The binder covered a surface made largely of loops, rich in aromatic and acidic side chains and flanked by short helical and strand segments, on a DUF1033 domain-containing protein from Carnobacterium.

Target sequence: MFQVIELQGEYEPWWFFDDWKEQISQIKTFEIFDEALIDYQKKFELLYNEFPSYQTKKQYLAAFWDDEQNEYCPECEDDIQLFHSVMLLKEYNVIE

The starting design was a 68-residue helical minibinder: SKEKAEEAKEKLKKEIEENGYSDEALEKMKELAKAAKEYPAKEVIKELYNDPKLKKAALLIKEIIRDQ

Its third helix lay against the target's Trp15 and Phe17 and reached Asp18 and Asp19, while its fourth faced Glu10, Tyr11, Glu12 and the stretch from Cys73 to Ile80. All structures and changes in binding were predicted by computation, and none was confirmed by measurement. Each step altered the current lead, the best design up to that point.

## Step 1: K46Q

K46Q versus the starting design was a tie in predicted binding. In helix 3 of the binder, Lys46 had rested on the target's Phe17. Glutamine kept that contact, added packing against Asp18 and hydrogen-bonded to its backbone. However, the binder's Asn50 lost its hydrogen bond to Asp18, so gains and losses may have cancelled. The substitution was set aside.

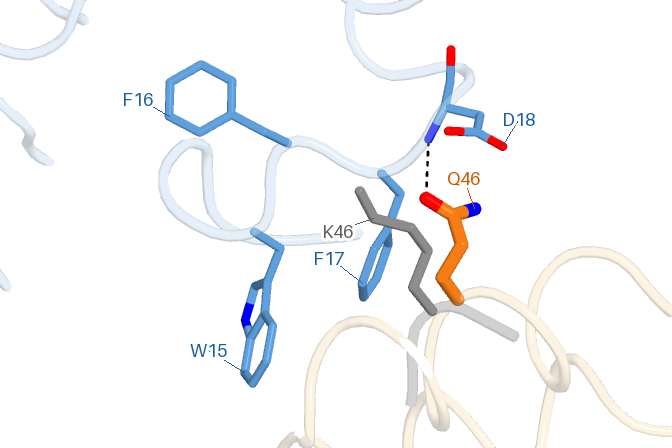
K46Q, with the old side chain in gray, the new one in orange and the target's Trp15, Phe16, Phe17 and Asp18 in blue. Here and below, any dashes link polar atoms that lie close in one sampled model; a bond that most other predictions lack is treated as absent in the text.

## Step 2: Y49R and K62M

With Y49R and K62M together, predicted affinity improved. In helix 3, Tyr49 had hydrogen-bonded to the target's Glu10 and Asp19; arginine formed salt bridges with them and still lay against Tyr11 and Phe17. In helix 4, methionine gave up the salt bridge from Lys62 to the target's Glu12 but extended its packing from Tyr11 and Trp15 to Phe17.

A cation between carboxylates and a flexible nonpolar chain among aromatic rings both made chemical sense, though their contributions could not be separated. Both were carried forward.

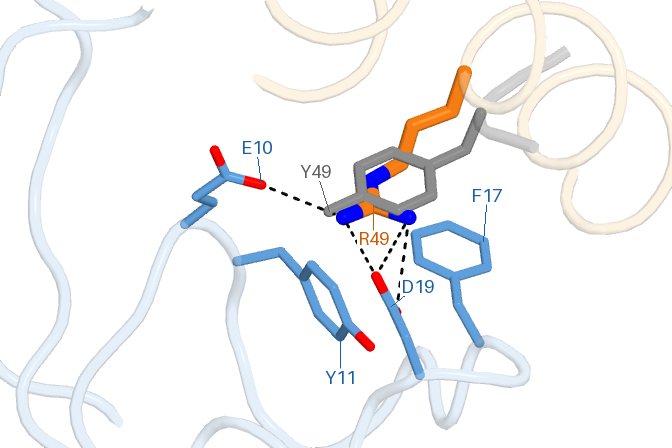
Y49R with the target's Glu10, Tyr11, Phe17 and Asp19.

## Step 3: K46Q

The binder bearing K46Q was predicted to perform like the current lead. In this background, Lys46 had formed a salt bridge with the target's Asp18. Glutamine replaced it with hydrogen bonds to that residue's side chain and backbone while staying on Phe17, apparently an even exchange. Lysine was retained.

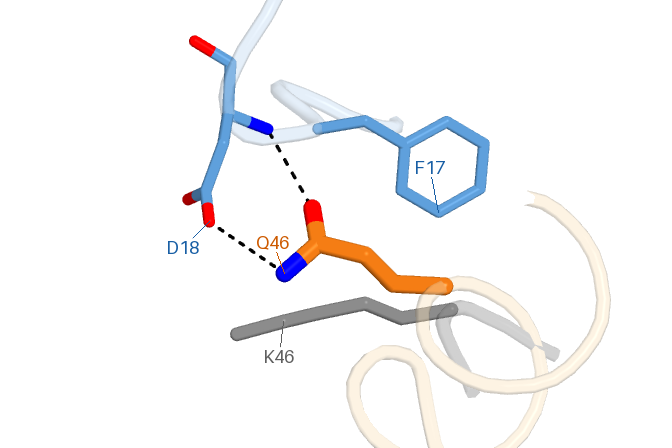
K46Q beside the target's Phe17 and Asp18.

## Step 4: A36I

The predicted consequence of A36I was stronger binding. Position 36, in helix 2, had no steady contact with the target as either alanine or isoleucine, and the binder's Pro52 lost its contact with the target's Glu75. The contacts did not explain the gain, though a larger nonpolar side chain might have firmed up the binder's own fold. This variant became the current lead.

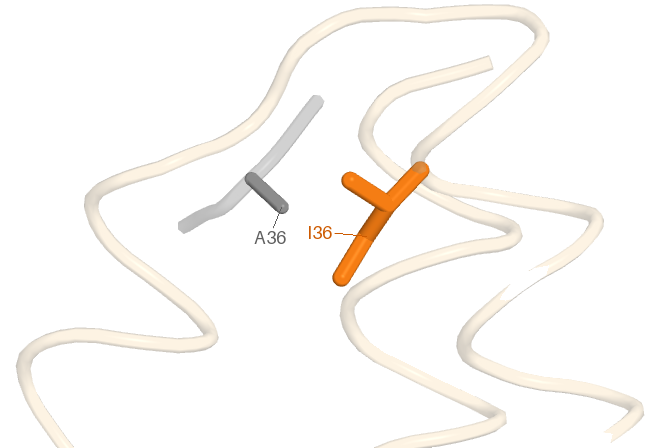
A36I, with the old binder laid onto the new pose and no target residue close enough to draw.

## Step 5: I45A and K55N

When it came to I45A with K55N, predicted binding got far worse, and the variant could not be placed reliably on the target. Ile45 in helix 3 had packed against the target's Trp15 and Phe17. Lys55 in helix 4 had paired with Glu10 and Glu75 and lain along Cys73. Alanine removed nonpolar bulk, and asparagine removed charge and reach; either or both could have been responsible. Neither was kept.

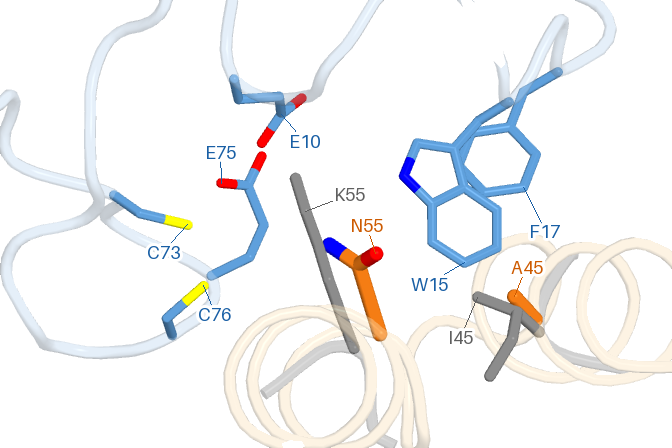
K55N and I45A with the target's Glu10, Trp15, Phe17, Cys73, Glu75 and Cys76.

## Step 6: K55E

K55E versus the current lead gave a large predicted advantage to the lead. No dependable bound arrangement emerged. The substitution put a negative charge where lysine had bridged the target's Glu10 and Glu75, probably turning attraction into repulsion. It was discarded.

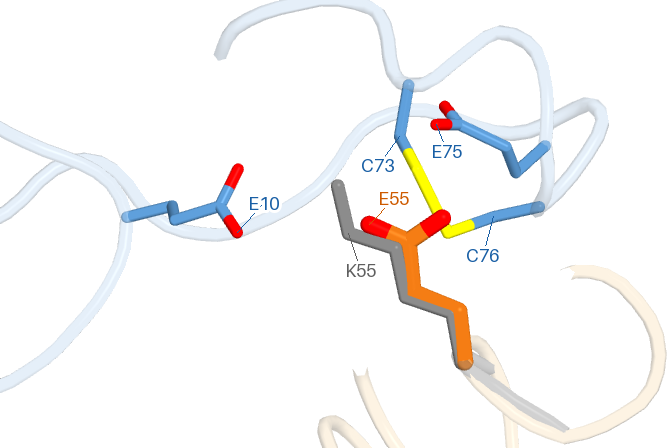
K55E laid onto the earlier design's pose, with the target's Glu10, Cys73, Glu75 and Cys76.

## Step 7: K55H

With K55H, predicted affinity was maintained. Histidine replaced the salt bridges to the target's Glu10 and Glu75 with hydrogen bonds and still packed on Glu75, though no longer on Cys73. The binder's Leu59 also came against Glu10. A well-placed hydrogen-bond donor could apparently stand in for the charge, but without a gain, Lys55 stayed.

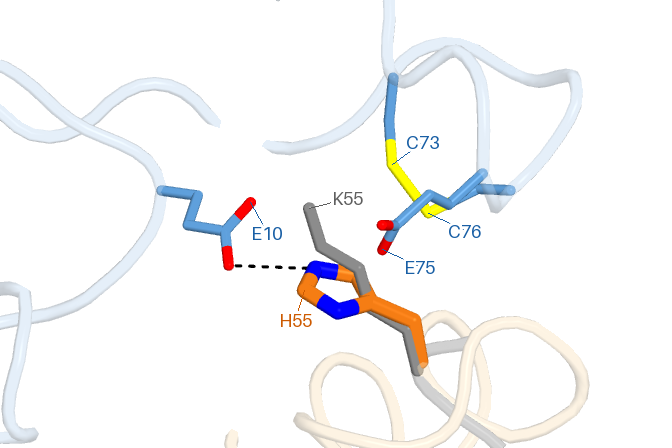
K55H with the target's Glu10, Cys73, Glu75 and Cys76.

## Step 8: P40E

The binder bearing P40E outperformed the current lead in predicted binding. Position 40 sat in the loop before helix 3, and neither proline nor glutamate touched the target consistently, so the contacts offered no explanation. Releasing proline's backbone constraint may have let the helix settle differently. The substitution was carried forward.

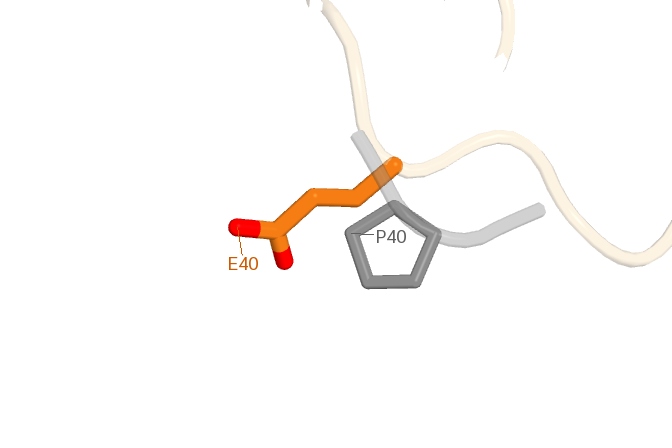
P40E, with no target residue near enough to be drawn.

## Step 9: R66K

The predicted consequence of R66K was much weaker binding. Near the end of helix 4, Arg66 had formed a salt bridge with the target's Glu12 and packed against Trp65 and Phe83. Lysine touched Gln55 and Trp65 but lost Glu12 and Phe83. Positive charge alone was evidently insufficient, perhaps because arginine's flat guanidinium group can lie against rings while engaging a carboxylate. Arginine stayed.

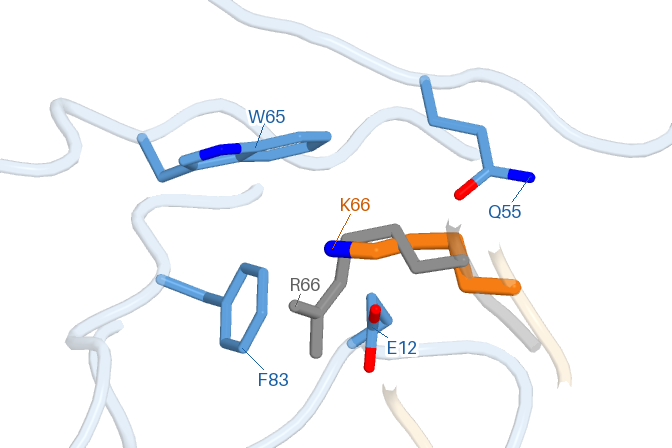
R66K with the target's Glu12, Gln55, Trp65 and Phe83.

## Step 10: R66Q

As for R66Q, predicted binding got far worse. Glutamine hydrogen-bonded to the target's Gln55 but gave up both the Glu12 salt bridge and the packing on Trp65 and Phe83. The binder's Lys42 also shifted from Trp15 toward Phe16 and Phe17. A neutral polar contact seemed a poor replacement for what arginine had supplied, and the variant was dropped.

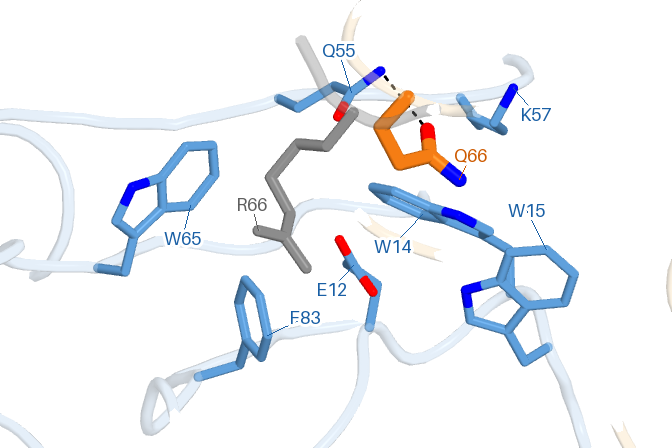
R66Q with the target's Glu12, Trp14, Trp15, Gln55, Lys57, Trp65 and Phe83.

## Step 11: M62Y

M62Y versus the current lead strongly favored the lead in predicted binding. Met62 had fitted among the target's Tyr11, Trp15 and Phe17, whereas the tyrosine variant had no trustworthy docked position. A broad, rigid ring may have been unable to fit where a flexible chain could. Methionine was retained.

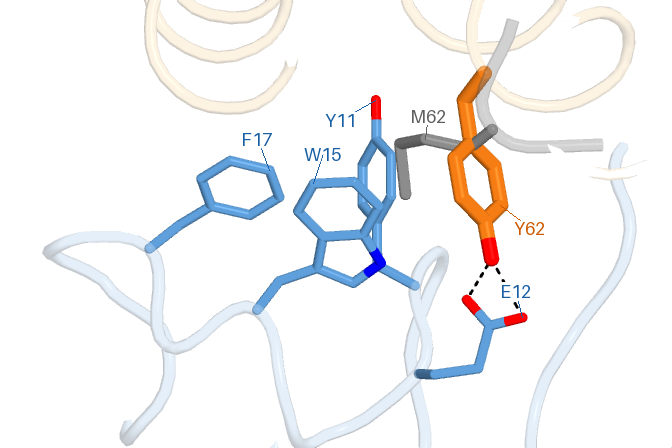
M62Y with the target's Tyr11, Glu12, Trp15 and Phe17.

## Step 12: R66L

With R66L, predicted affinity worsened sharply. Leucine preserved packing on the target's Trp65 and Phe83 and added Gln55, but could not form the salt bridge to Glu12. Covering the rings was therefore not enough. As with lysine and glutamine, the lost link to Glu12 was a likely cause, and the substitution was rejected.

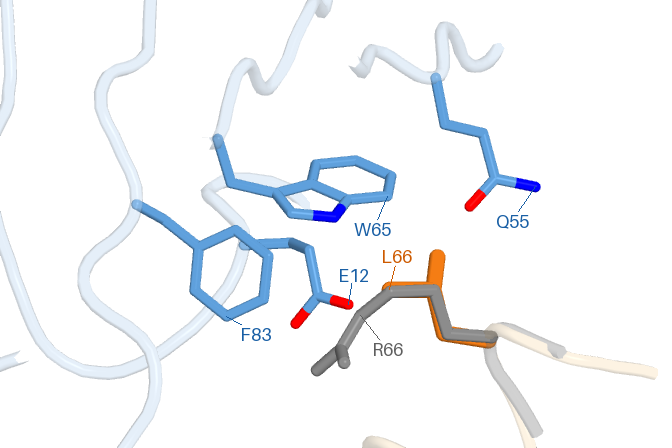
R66L with the target's Glu12, Gln55, Trp65 and Phe83.

## Step 13: K56E

The binder bearing K56E was predicted to underperform the current lead by a wide margin, and its placement on the target was uncertain. Lys56 in helix 4 had rested on the target's Cys76 and paired with Asp78. Glutamate would have brought like charges together along this acidic stretch, a plausible reason for the loss. Lysine stayed.

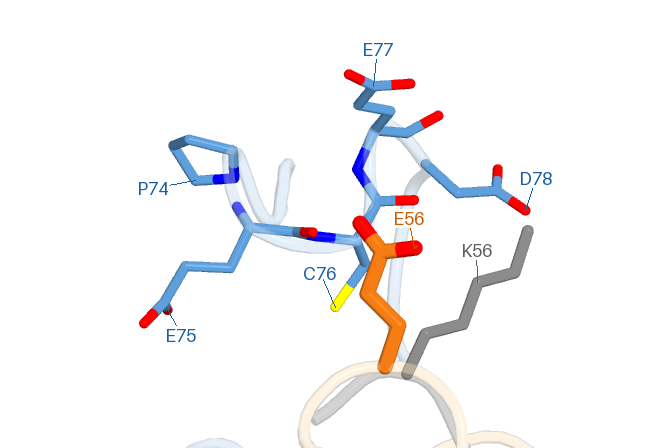
K56E laid onto the earlier design's pose, with the target's Pro74, Glu75, Cys76, Glu77 and Asp78.

## Step 14: K55R

The predicted consequence of K55R was weaker binding. Arginine kept the salt bridges to the target's Glu10 and Glu75 but lost lysine's packing on Cys73 and Glu75. The tolerated histidine had stayed packed against Glu75, suggesting that close fit mattered here alongside polar pairing. The current lead was unchanged.

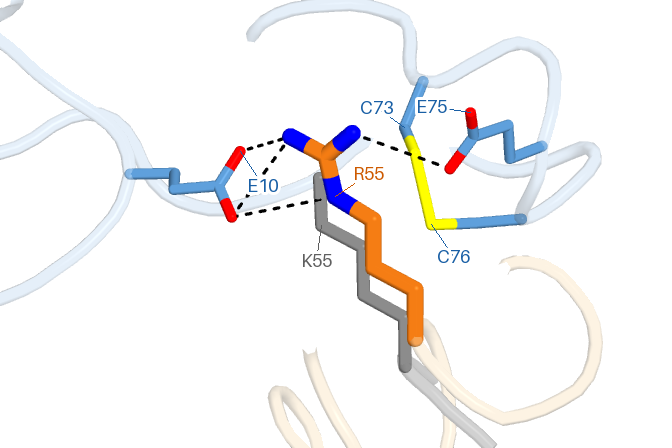
K55R with the target's Glu10, Cys73, Glu75 and Cys76.

## Step 15: K42V and R66I

For K42V with R66I, predicted binding got much worse. In helix 3, Lys42 had lain on the target's Trp15, whereas valine made no lasting contact. Isoleucine at 66 touched Glu12 and Trp15, without the salt bridge or the packing on Trp65 and Phe83. Earlier losses at position 66 made R66I a likely contributor, but the effect of K42V was not isolated. Both were dropped.

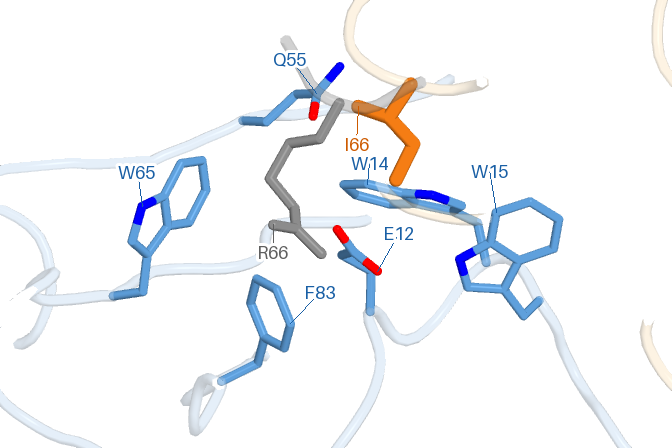
R66I with the target's Glu12, Trp14, Trp15, Gln55, Trp65 and Phe83.

## Step 16: K46I and K55E

K46I with K55E versus the current lead gave the lead a large predicted advantage, and no convincing complex was obtained. Isoleucine could not reproduce the salt bridge from Lys46 to the target's Asp18, and glutamate again replaced the lysine between Glu10 and Glu75. Because K55E alone had been similarly damaging, this step said little about isoleucine at 46. Neither was kept.

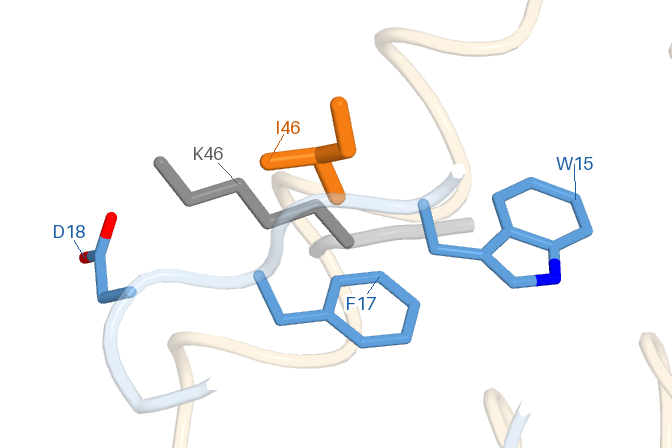
K46I with the target's Trp15, Phe17 and Asp18.

## Step 17: M62G

With M62G, predicted affinity fell steeply. Glycine lost all of methionine's packing on the target's Tyr11, Trp15 and Phe17, and the binder's Lys56 lost its salt bridge to Asp78. Removing the side chain probably left a gap and may also have loosened helix 4. Together with the tyrosine result, this suggested a site sensitive to size and shape. Met62 stayed.

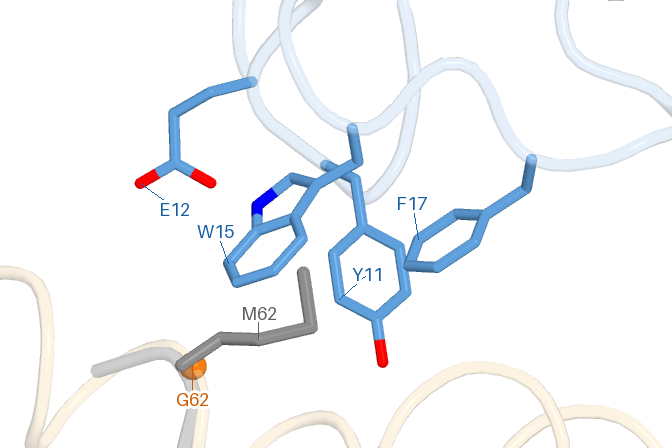
M62G with the target's Tyr11, Glu12, Trp15 and Phe17.

## Step 18: K46Q

The binder bearing K46Q outperformed the current lead in predicted binding. Glutamine stayed on the target's Phe17 and exchanged the Asp18 salt bridge for packing against that residue and a hydrogen bond to its backbone. Similar contacts had produced ties in steps 1 and 3, so they did not explain the gain, which may have depended on A36I and P40E now being present. The substitution was carried forward.

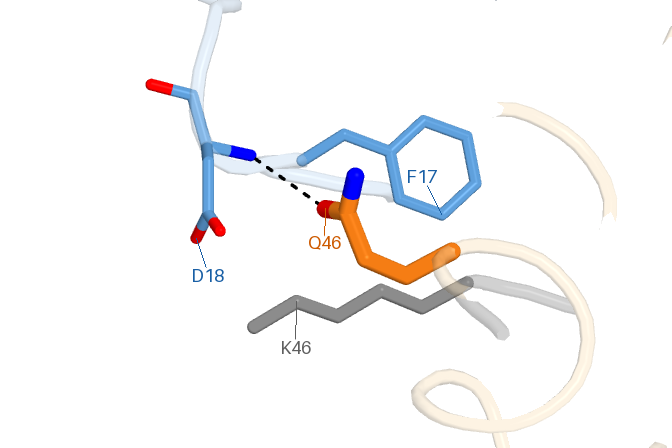
K46Q beside the target's Phe17 and Asp18.

## Step 19: K42Q

The predicted consequence of K42Q was preserved binding. Lys42 had packed on the target's Trp15 and hydrogen-bonded to the backbone of Trp15 and Phe16. Glutamine kept only the packing, suggesting that those hydrogen bonds contributed little. With no gain, lysine was retained.

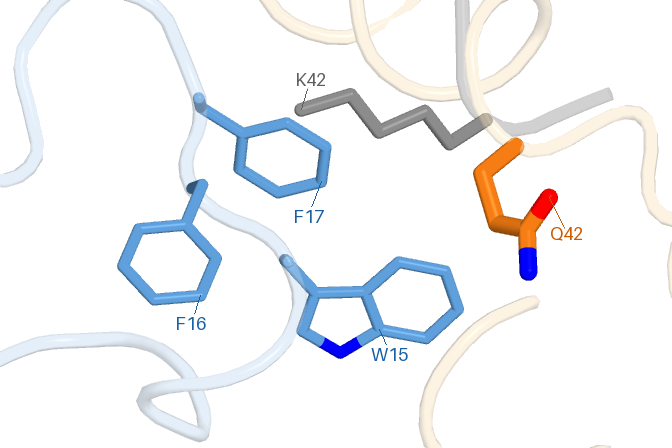
K42Q with the target's Trp15, Phe16 and Phe17.

## The final design and the target's preferences

The best design came from step 18 and carried A36I, P40E, K46Q, Y49R and K62M. It was predicted to bind far better than the starting design, with a confidently modelled interface.

Final sequence: SKEKAEEAKEKLKKEIEENGYSDEALEKMKELAKAIKEYEAKEVIQELRNDPKLKKAALLIMEIIRDQ

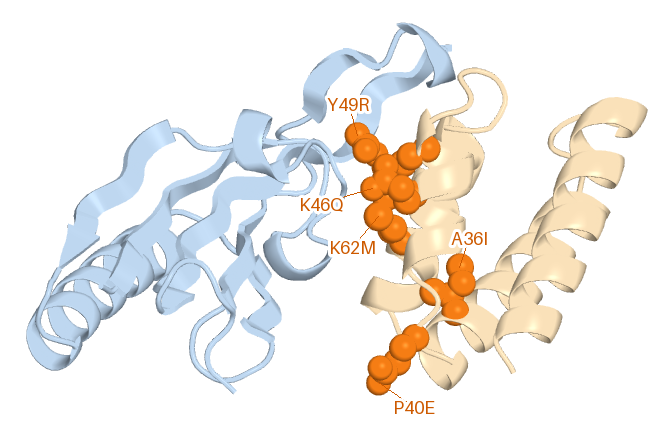
The whole final complex, with the target in pale blue, the binder in pale orange and the side chains that differ from the start as orange spheres.

The predictions favored nonpolar packing on the target's Tyr11, Trp15 and Phe17, surrounded by cations matched to its acidic residues. The binder's Ile45, Met62 and Ile65 covered the aromatic patch, and Leu59 rested on the target's Ile80. Position 62 suited a flexible, medium-sized side chain rather than glycine or tyrosine.

Around that patch, the favored binder residues were arginine at 66 for Glu12, Trp65 and Phe83; lysine or histidine at 55 for Glu10 and Glu75; and lysine at 56 for Asp78. Arg49 paired with Glu10 and Asp19, although it was tested only alongside K62M. Glutamine at 46 helped only in the latest background, position 42 accepted lysine or glutamine, and Ile36 and Glu40 helped without steady target contact.

The predictions argued against acidic side chains at 55 or 56, against replacing Arg66, and against treating lysine and arginine as interchangeable: position 55 preferred lysine, while position 66 preferred arginine.